User: The target is the cobalamin biosynthesis protein CbiX from unclassified Verrucomicrobiota, and the binder is a nanobody.

Target sequence: MPAKKKTGVLLVTHGSKLKEANWSMFPIVRELRRRLGNDCIAPCFMELGRPDIPTAVQKLICRGCNHLFVHAFFLVPGKHLQNDIPSIVKEALKDHRGVSFEIGDAMFTDPGLTDLVEQRLSHLLAGDNAIG

Starting design: QVQLQESGGGSVQAGGSLRLSCVASGSGVIPVLMDWYRQAPGKQRELVAGIDINGNADYGDFVKGRFTISRDNAKNTVYLQMDSLKPEDTAVYYCAALAVDESGNYDEYWGHGTQVTVSS

Folding the sequences together gives this model.
Amino acid sequence: MPAKKKTGVLLVTHGSKLKEANWSMFPIVRELRRRLGNDCIAPCFMELGRPDIPTAVQKLICRGCNHLFVHAFFLVPGKHLQNDIPSIVKEALKDHRGVSFEIGDAMFTDPGLTDLVEQRLSHLLAGDNAIG
Amino acid sequence: QVQLQESGGGSVQAGGSLRLSCVASGSGVIPVLMDWYRQAPGKQRELVAGIDINGNADYGDFVKGRFTISRDNAKNTVYLQMDSLKPEDTAVYYCAALAVDESGNYDEYWGHGTQVTVSS
Repeated sequence: MPAKKKTGVLLVTHGSKLKEANWSMFPIVRELRRRLGNDCIAPCFMELGRPDIPTAVQKLICRGCNHLFVHAFFLVPGKHLQNDIPSIVKEALKDHRGVSFEIGDAMFTDPGLTDLVEQRLSHLLAGDNAIG
Repeated sequence: QVQLQESGGGSVQAGGSLRLSCVASGSGVIPVLMDWYRQAPGKQRELVAGIDINGNADYGDFVKGRFTISRDNAKNTVYLQMDSLKPEDTAVYYCAALAVDESGNYDEYWGHGTQVTVSS
């Protein structure tokens, strides 16, 4: 094996029929690359956007990644997270025996999600209490 | 094919100002995110500022309000107004874009860079 392990990140969303809505992923990807110091972070879409998951997998492999961490922008661990995404990634890697992957947990289980929602609700409630 | 062309670089004295421009060209291109990066000799390339298609801007911490990024979507052009320039701002400044082509695919594109030199 190479002495250097290189981890790529797949940021997976379902996608939207509205192409401009899919574009909202790009600033997130750029910011994550900057904050984490890792330029091997790629967006992809399950059904309703480009690139699809196999294309993003190939892009990361071409950048020399030999391990893929899959993060899905799904709130709950439904069938897509439990079944569809793992199956699609496994199939995309079938001819790349030296590349492994793992899939992160759904965002719903992260206490940081509650913190984010609280912050937004606090801003809203403070606005309601502001004397007009 | 998407091409990025920087302009507006040059030499100024400390405290001076420069305005960089970058034009994205290519049939059917939509630059969803346009950024300015810089690289000084012996240093890693760093984000100076970025702006998305909706006009939301981000800045590197070292900017401290001295630079302003803006864009003109009709011309596919991004601007970087650099005020209160310091010698440590001396670098090659690169334009970069995440752009969607006619087929709906996106990719990263980079300009060739423009030199900014700030004399003490």

How does this design sit on the target?

Model: It lies across a mostly helical surface. Binder Ile30, Val32 and Ile53 rest against target Trp23, while binder Val32, Val100 and Tyr106 meet target Phe26. Target Arg30 touches binder Leu33 and Leu47 and forms salt bridges with binder Asp35 and Asp58. In the binder's CDR3 loop, Asp107 pairs with target Lys59, and Glu108 with target Arg33 and Arg63. Numbering is sequential along each chain.

All structures and binding outcomes here are computed rather than measured.

User: Would the binder hold the target more firmly with Asn105Arg?

Model: No, less firmly, the prediction says. Binder Asn105 in CDR3 only grazes target Arg50, and the variant has no reliable pose. Placing one positive charge near another may cause repulsion.

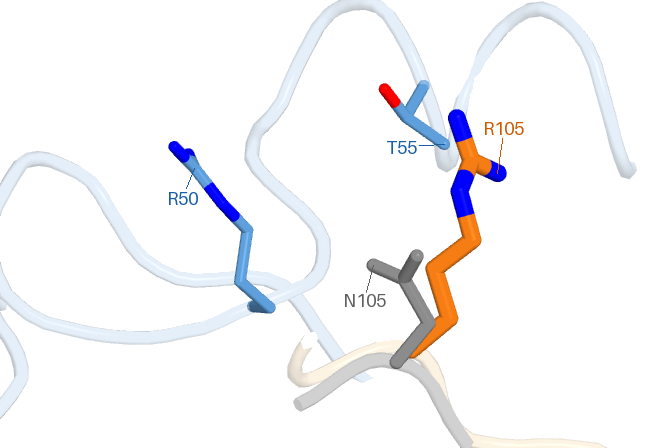
Asn105Arg overlaid on the earlier design's pose, with the old side chain gray, the new one orange, and target Arg50 and Thr55 blue. Here and below, any dashes link polar atoms that lie close in one sampled model; some don't hold up in repeat predictions, and the text doesn't count them.

User: Relative to the best design so far, is Leu33Asn a tighter or looser binder?

Model: Looser, as modelled. Binder Leu33 in CDR1 rests against target Arg30, and with asparagine no convincing complex emerges. Arginine has a hydrocarbon stem, which probably suits leucine better than a polar amide.

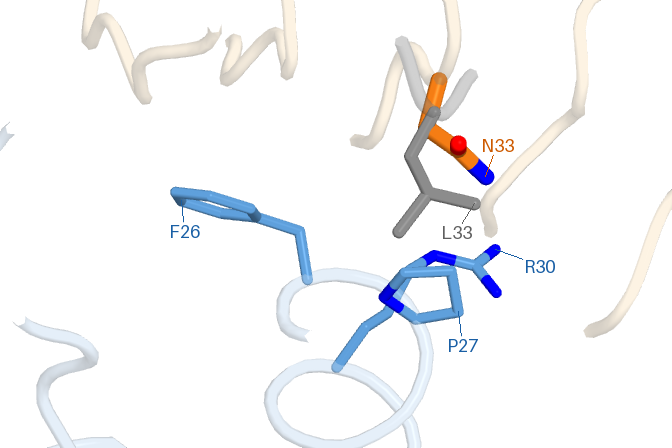
Leu33Asn with target Phe26, Pro27 and Arg30.

User: True or false: Asp52Arg weakens predicted binding.

Model: True, it is expected to weaken. Binder Asp52 in CDR2 only brushes target Pro27, and the variant cannot be placed with confidence. That faint contact explains little, though a long, positive side chain may fit poorly there.

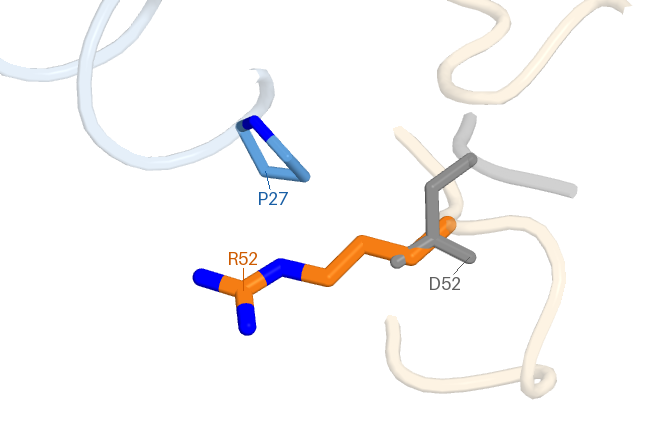
Asp52Arg with target Pro27.

User: How is binding affected by Asp35Asn?

Model: Negatively, in the prediction. Binder Asp35 in CDR1 forms a salt bridge with target Arg30, while the variant's pose is uncertain. Asparagine is similar in size but neutral, which suggests that the charge matters.

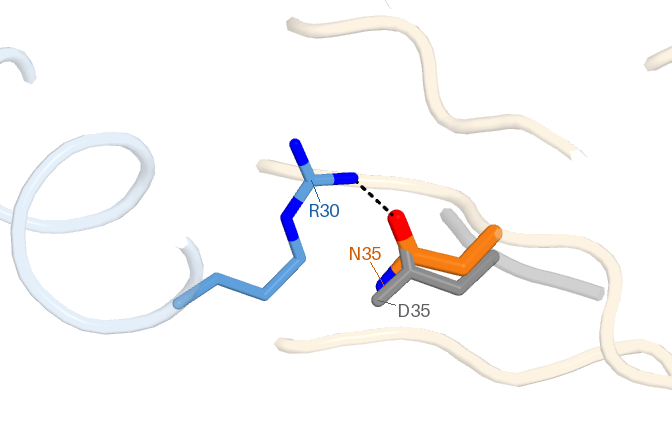
Asp35Asn with target Arg30.

User: Report the expected outcome of Gly50Asn.

Model: Likely impaired relative to the best design so far. Binder Gly50 in CDR2 sits just within reach of target Arg30, and the variant has no dependable placement. Glycine lacks a side chain, so adding one may crowd this spot.

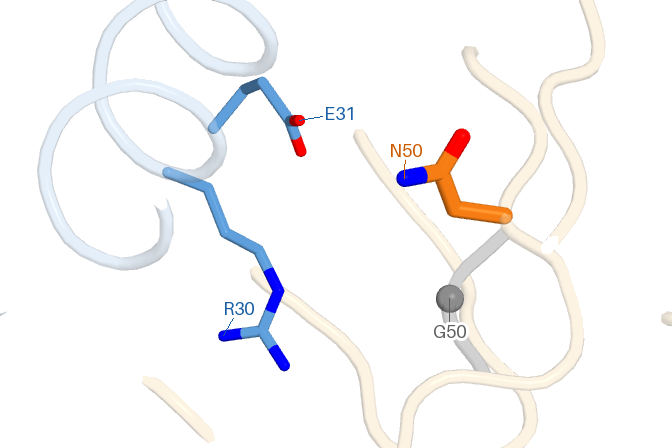
Gly50Asn with target Arg30 and Glu31.

User: Could Asp35Tyr weaken the interaction?

Model: Yes, it is predicted to. The mutation removes the acid that pairs with target Arg30, and no trustworthy pose results. A bulky, neutral ring appears to be no substitute for that salt bridge.

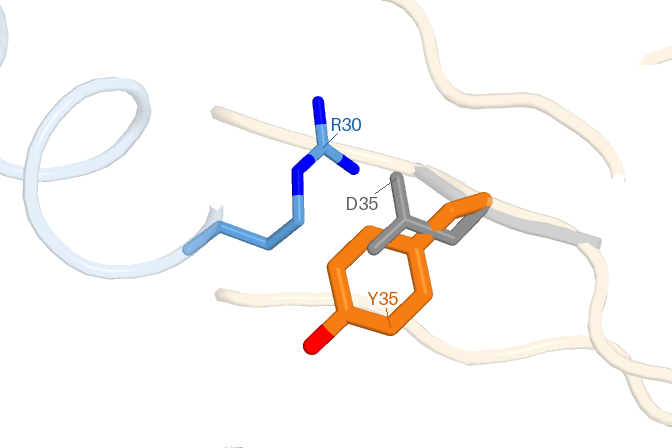
Asp35Tyr overlaid on the earlier design's pose, with target Arg30.

User: Would Tyr106Leu give a firmer hold?

Model: No, the computed hold is weaker. Binder Tyr106 in CDR3 lies against target Phe26, Pro43 and Pro51, whereas the leucine variant's position is unclear. Aromatic rings pack well against prolines and other rings, and leucine probably cannot span this patch. The starting design remains the best so far.

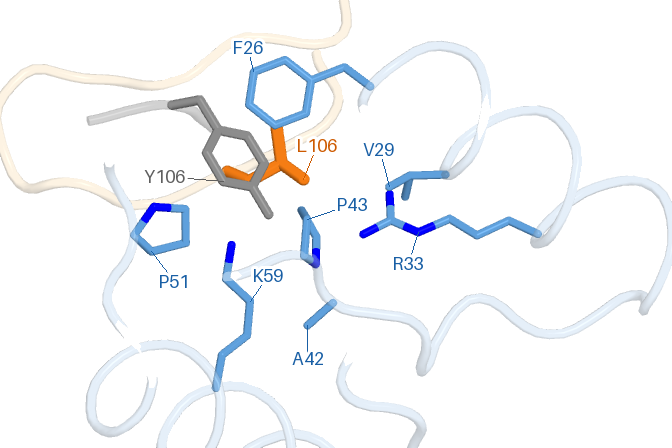
Tyr106Leu with nearby target residues, including Phe26, Pro43 and Pro51.

User: Is the Val100Tyr variant tighter or looser?

Model: Tighter, by prediction, and it becomes the best design so far. Binder Val100 in CDR3 contacts only target Phe26. Tyrosine keeps that contact, reaches target Trp23 and Arg50, and hydrogen-bonds to the Arg50 backbone. Its longer reach and polar tip seem to outweigh the loss of the salt bridge between binder Glu108 and target Arg33.

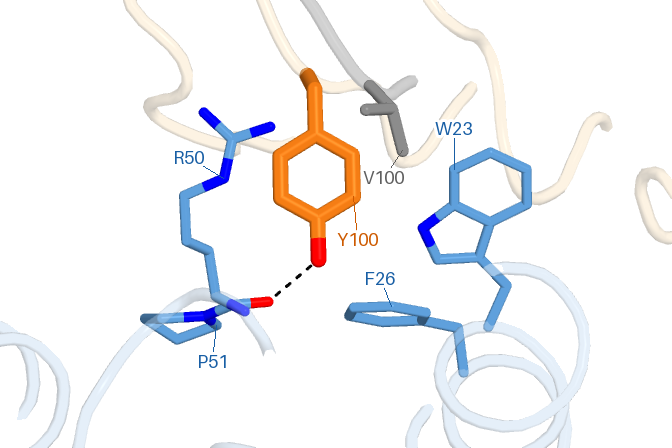
Val100Tyr with target Trp23, Phe26, Arg50 and Pro51.

User: True or false: Tyr100Gly makes that design a weaker binder.

Model: True, as modelled. Glycine makes no lasting contact where tyrosine meets target Trp23, Phe26 and Arg50, and the binder shifts. Its Tyr106 leaves target Pro43 and Pro51 for Trp23, while its Asp35 and Asn105 settle against target Arg30 and Arg50, respectively. These gains apparently cannot replace the ring, and Tyr100 stays.

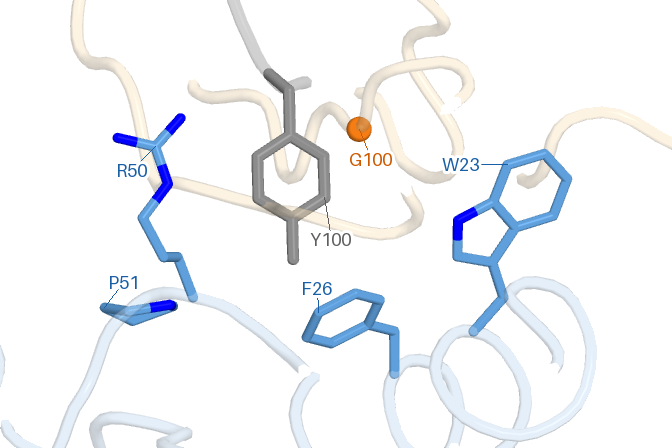
Tyr100Gly with target Trp23, Phe26, Arg50 and Pro51.

User: How does Asp52Phe affect binding?

Model: Positively, in the prediction, so it is carried forward alongside Tyr100. Going into this trial, binder Asp52 rests on target Pro27. Phenylalanine covers target Trp23 and Ser24 as well, suggesting that this largely nonpolar patch prefers a ring to either charge. Elsewhere, binder Asp35 gains packing against target Arg30, and binder Glu108 regains its bridge to target Arg33.

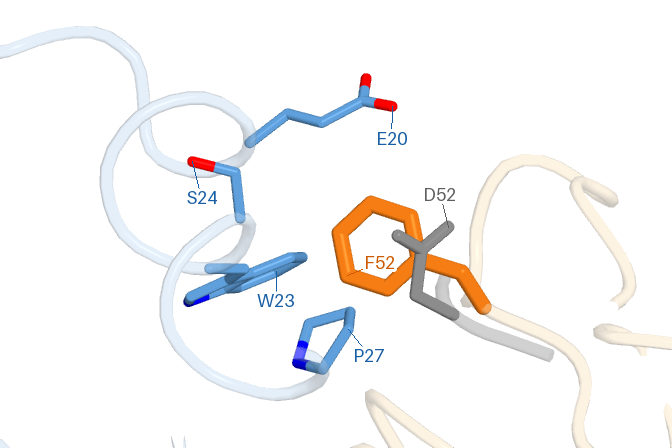
Asp52Phe with target Glu20, Trp23, Ser24 and Pro27.

User: What is the expected outcome of Asp35Thr?

Model: Binding is predicted to be greatly impaired. Binder Asp35 now both presses against target Arg30 and pairs with its charge, while the threonine variant finds no reliable pose. As with asparagine and tyrosine, losing the negative charge is the likely cause.

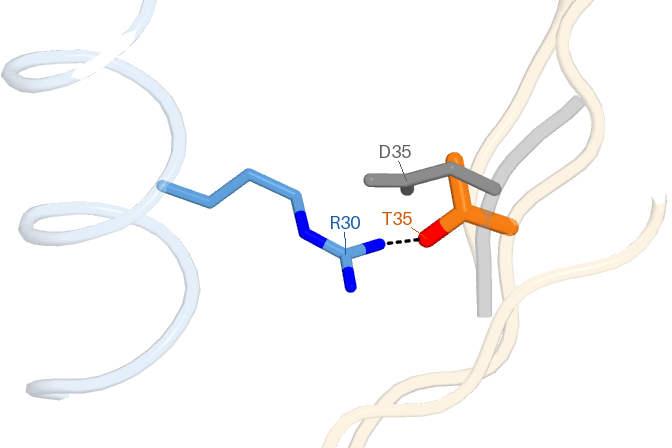
Asp35Thr with target Arg30.

User: Could Leu98Met weaken the interaction?

Model: Unlikely; it is predicted to strengthen it, and it joins Tyr100 and Phe52 in the best design so far. Binder Leu98 in CDR3 touches target Phe26, and methionine extends to target Val29 and Arg30 too. Its flexible, unbranched chain may follow the helix more closely. Binder Glu108 also picks up a salt bridge to target Arg63, as in the starting design, while a backbone hydrogen bond between binder Tyr106 and target Lys59 is lost.

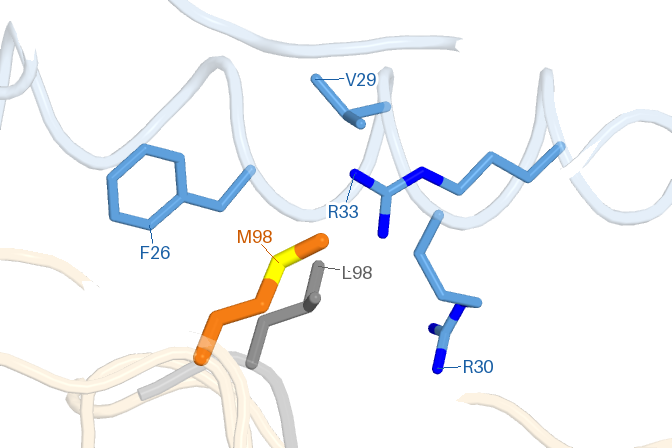
Leu98Met with target Phe26, Val29, Arg30 and Arg33.

User: Would the binder hold on more firmly with Gly104Thr?

Model: No, the predicted hold is about the same, so Gly104 stays. This binder CDR3 residue hydrogen-bonds to target Arg50 through its backbone. Threonine keeps that bond and adds side-chain hydrogen bonding to the same arginine. The contacts do not explain why this brings no gain.

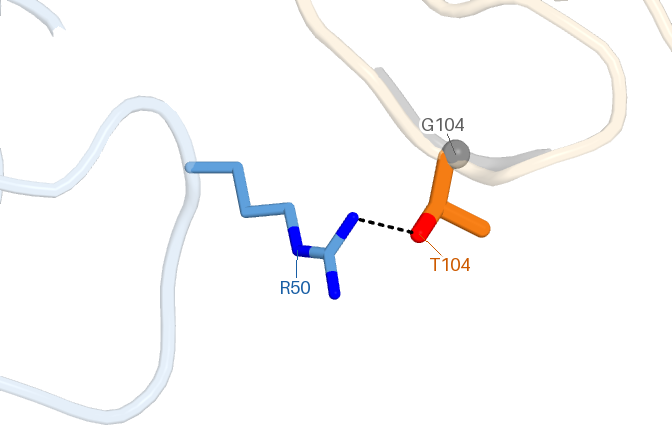
Gly104Thr with target Arg50.

User: Is Gly50Gln tighter or looser than the best design so far?

Model: Far looser, as computed. Binder Gly50 skims target Arg30, whereas glutamine only brushes target Pro27 in a displaced pose. Binder Ile30 comes off target Trp23, and binder Leu33 and Leu47 come off target Arg30.

Instead, binder Asn54 meets target Trp23, binder Ala97 makes a backbone hydrogen bond to target Arg30, and binder Asp107 pairs with target Arg63. These apparently do not compensate. As with asparagine, there seems to be too little room for the side chain.

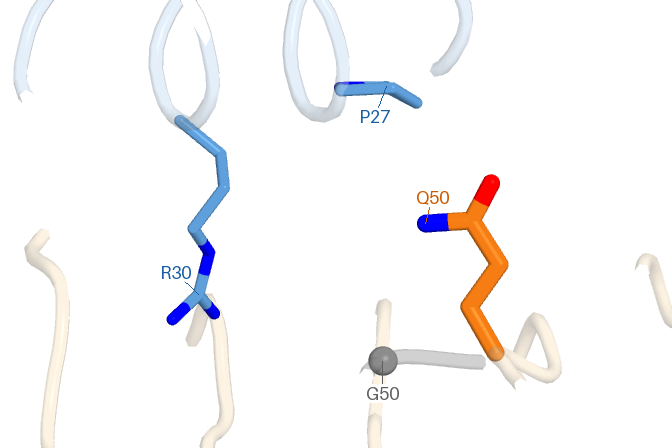
Gly50Gln with target Pro27 and Arg30.

User: True or false: Leu33Asp weakens binding.

Model: True, and the predicted loss is large. Binder Leu33 lies against target Arg30, and the aspartate variant has no credible pose. An acid might seem a natural partner for arginine, but this trial and Leu33Asn both suggest that the position needs nonpolar packing.

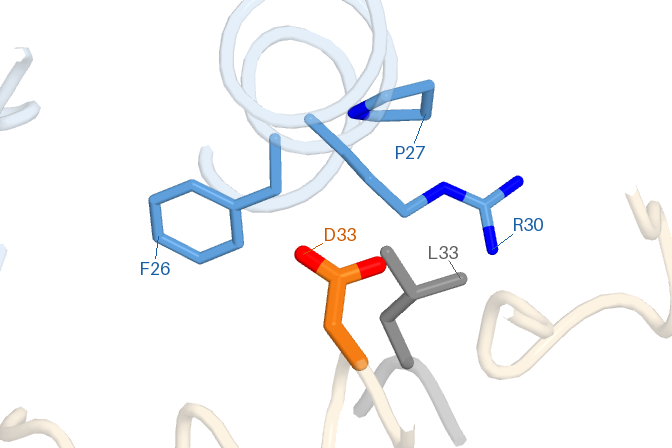
Leu33Asp with target Phe26, Pro27 and Arg30.

User: Which design is best overall?

Model: The one combining Val100Tyr, Asp52Phe and Leu98Met. It is predicted to bind far better than the start, with a confidently modelled interface.

Final design: QVQLQESGGGSVQAGGSLRLSCVASGSGVIPVLMDWYRQAPGKQRELVAGIFINGNADYGDFVKGRFTISRDNAKNTVYLQMDSLKPEDTAVYYCAAMAYDESGNYDEYWGHGTQVTVSS

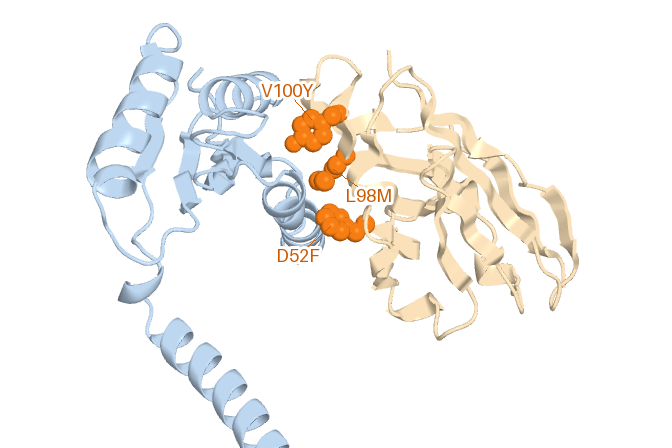
The whole final complex, with the target pale blue, the binder pale orange, and side chains that differ from the start as orange spheres.

User: What does this target want from a binder?

Model: The predictions favor broad aromatic and nonpolar coverage. Binder Phe52 covers target Trp23 and Pro27, binder Tyr100 spans target Trp23, Phe26 and Arg50, and binder Tyr106 lies on target Phe26, Pro43 and Pro51. A flexible methionine at binder position 98 extends that packing along the helix.

Around target Arg30, they favor an acid at binder position 35, a hydrophobic leucine at 33 and a glycine at 50, which probably leaves room. Binder Asp58, Asp107 and Glu108 supply further salt bridges, though no trial tests them.

In the binder, the predictions argue against neutralizing Asp35, making Leu33 polar, enlarging Gly50, replacing Tyr100 or Tyr106 with smaller side chains, or putting arginine at 52 or 105 against this arginine-rich face.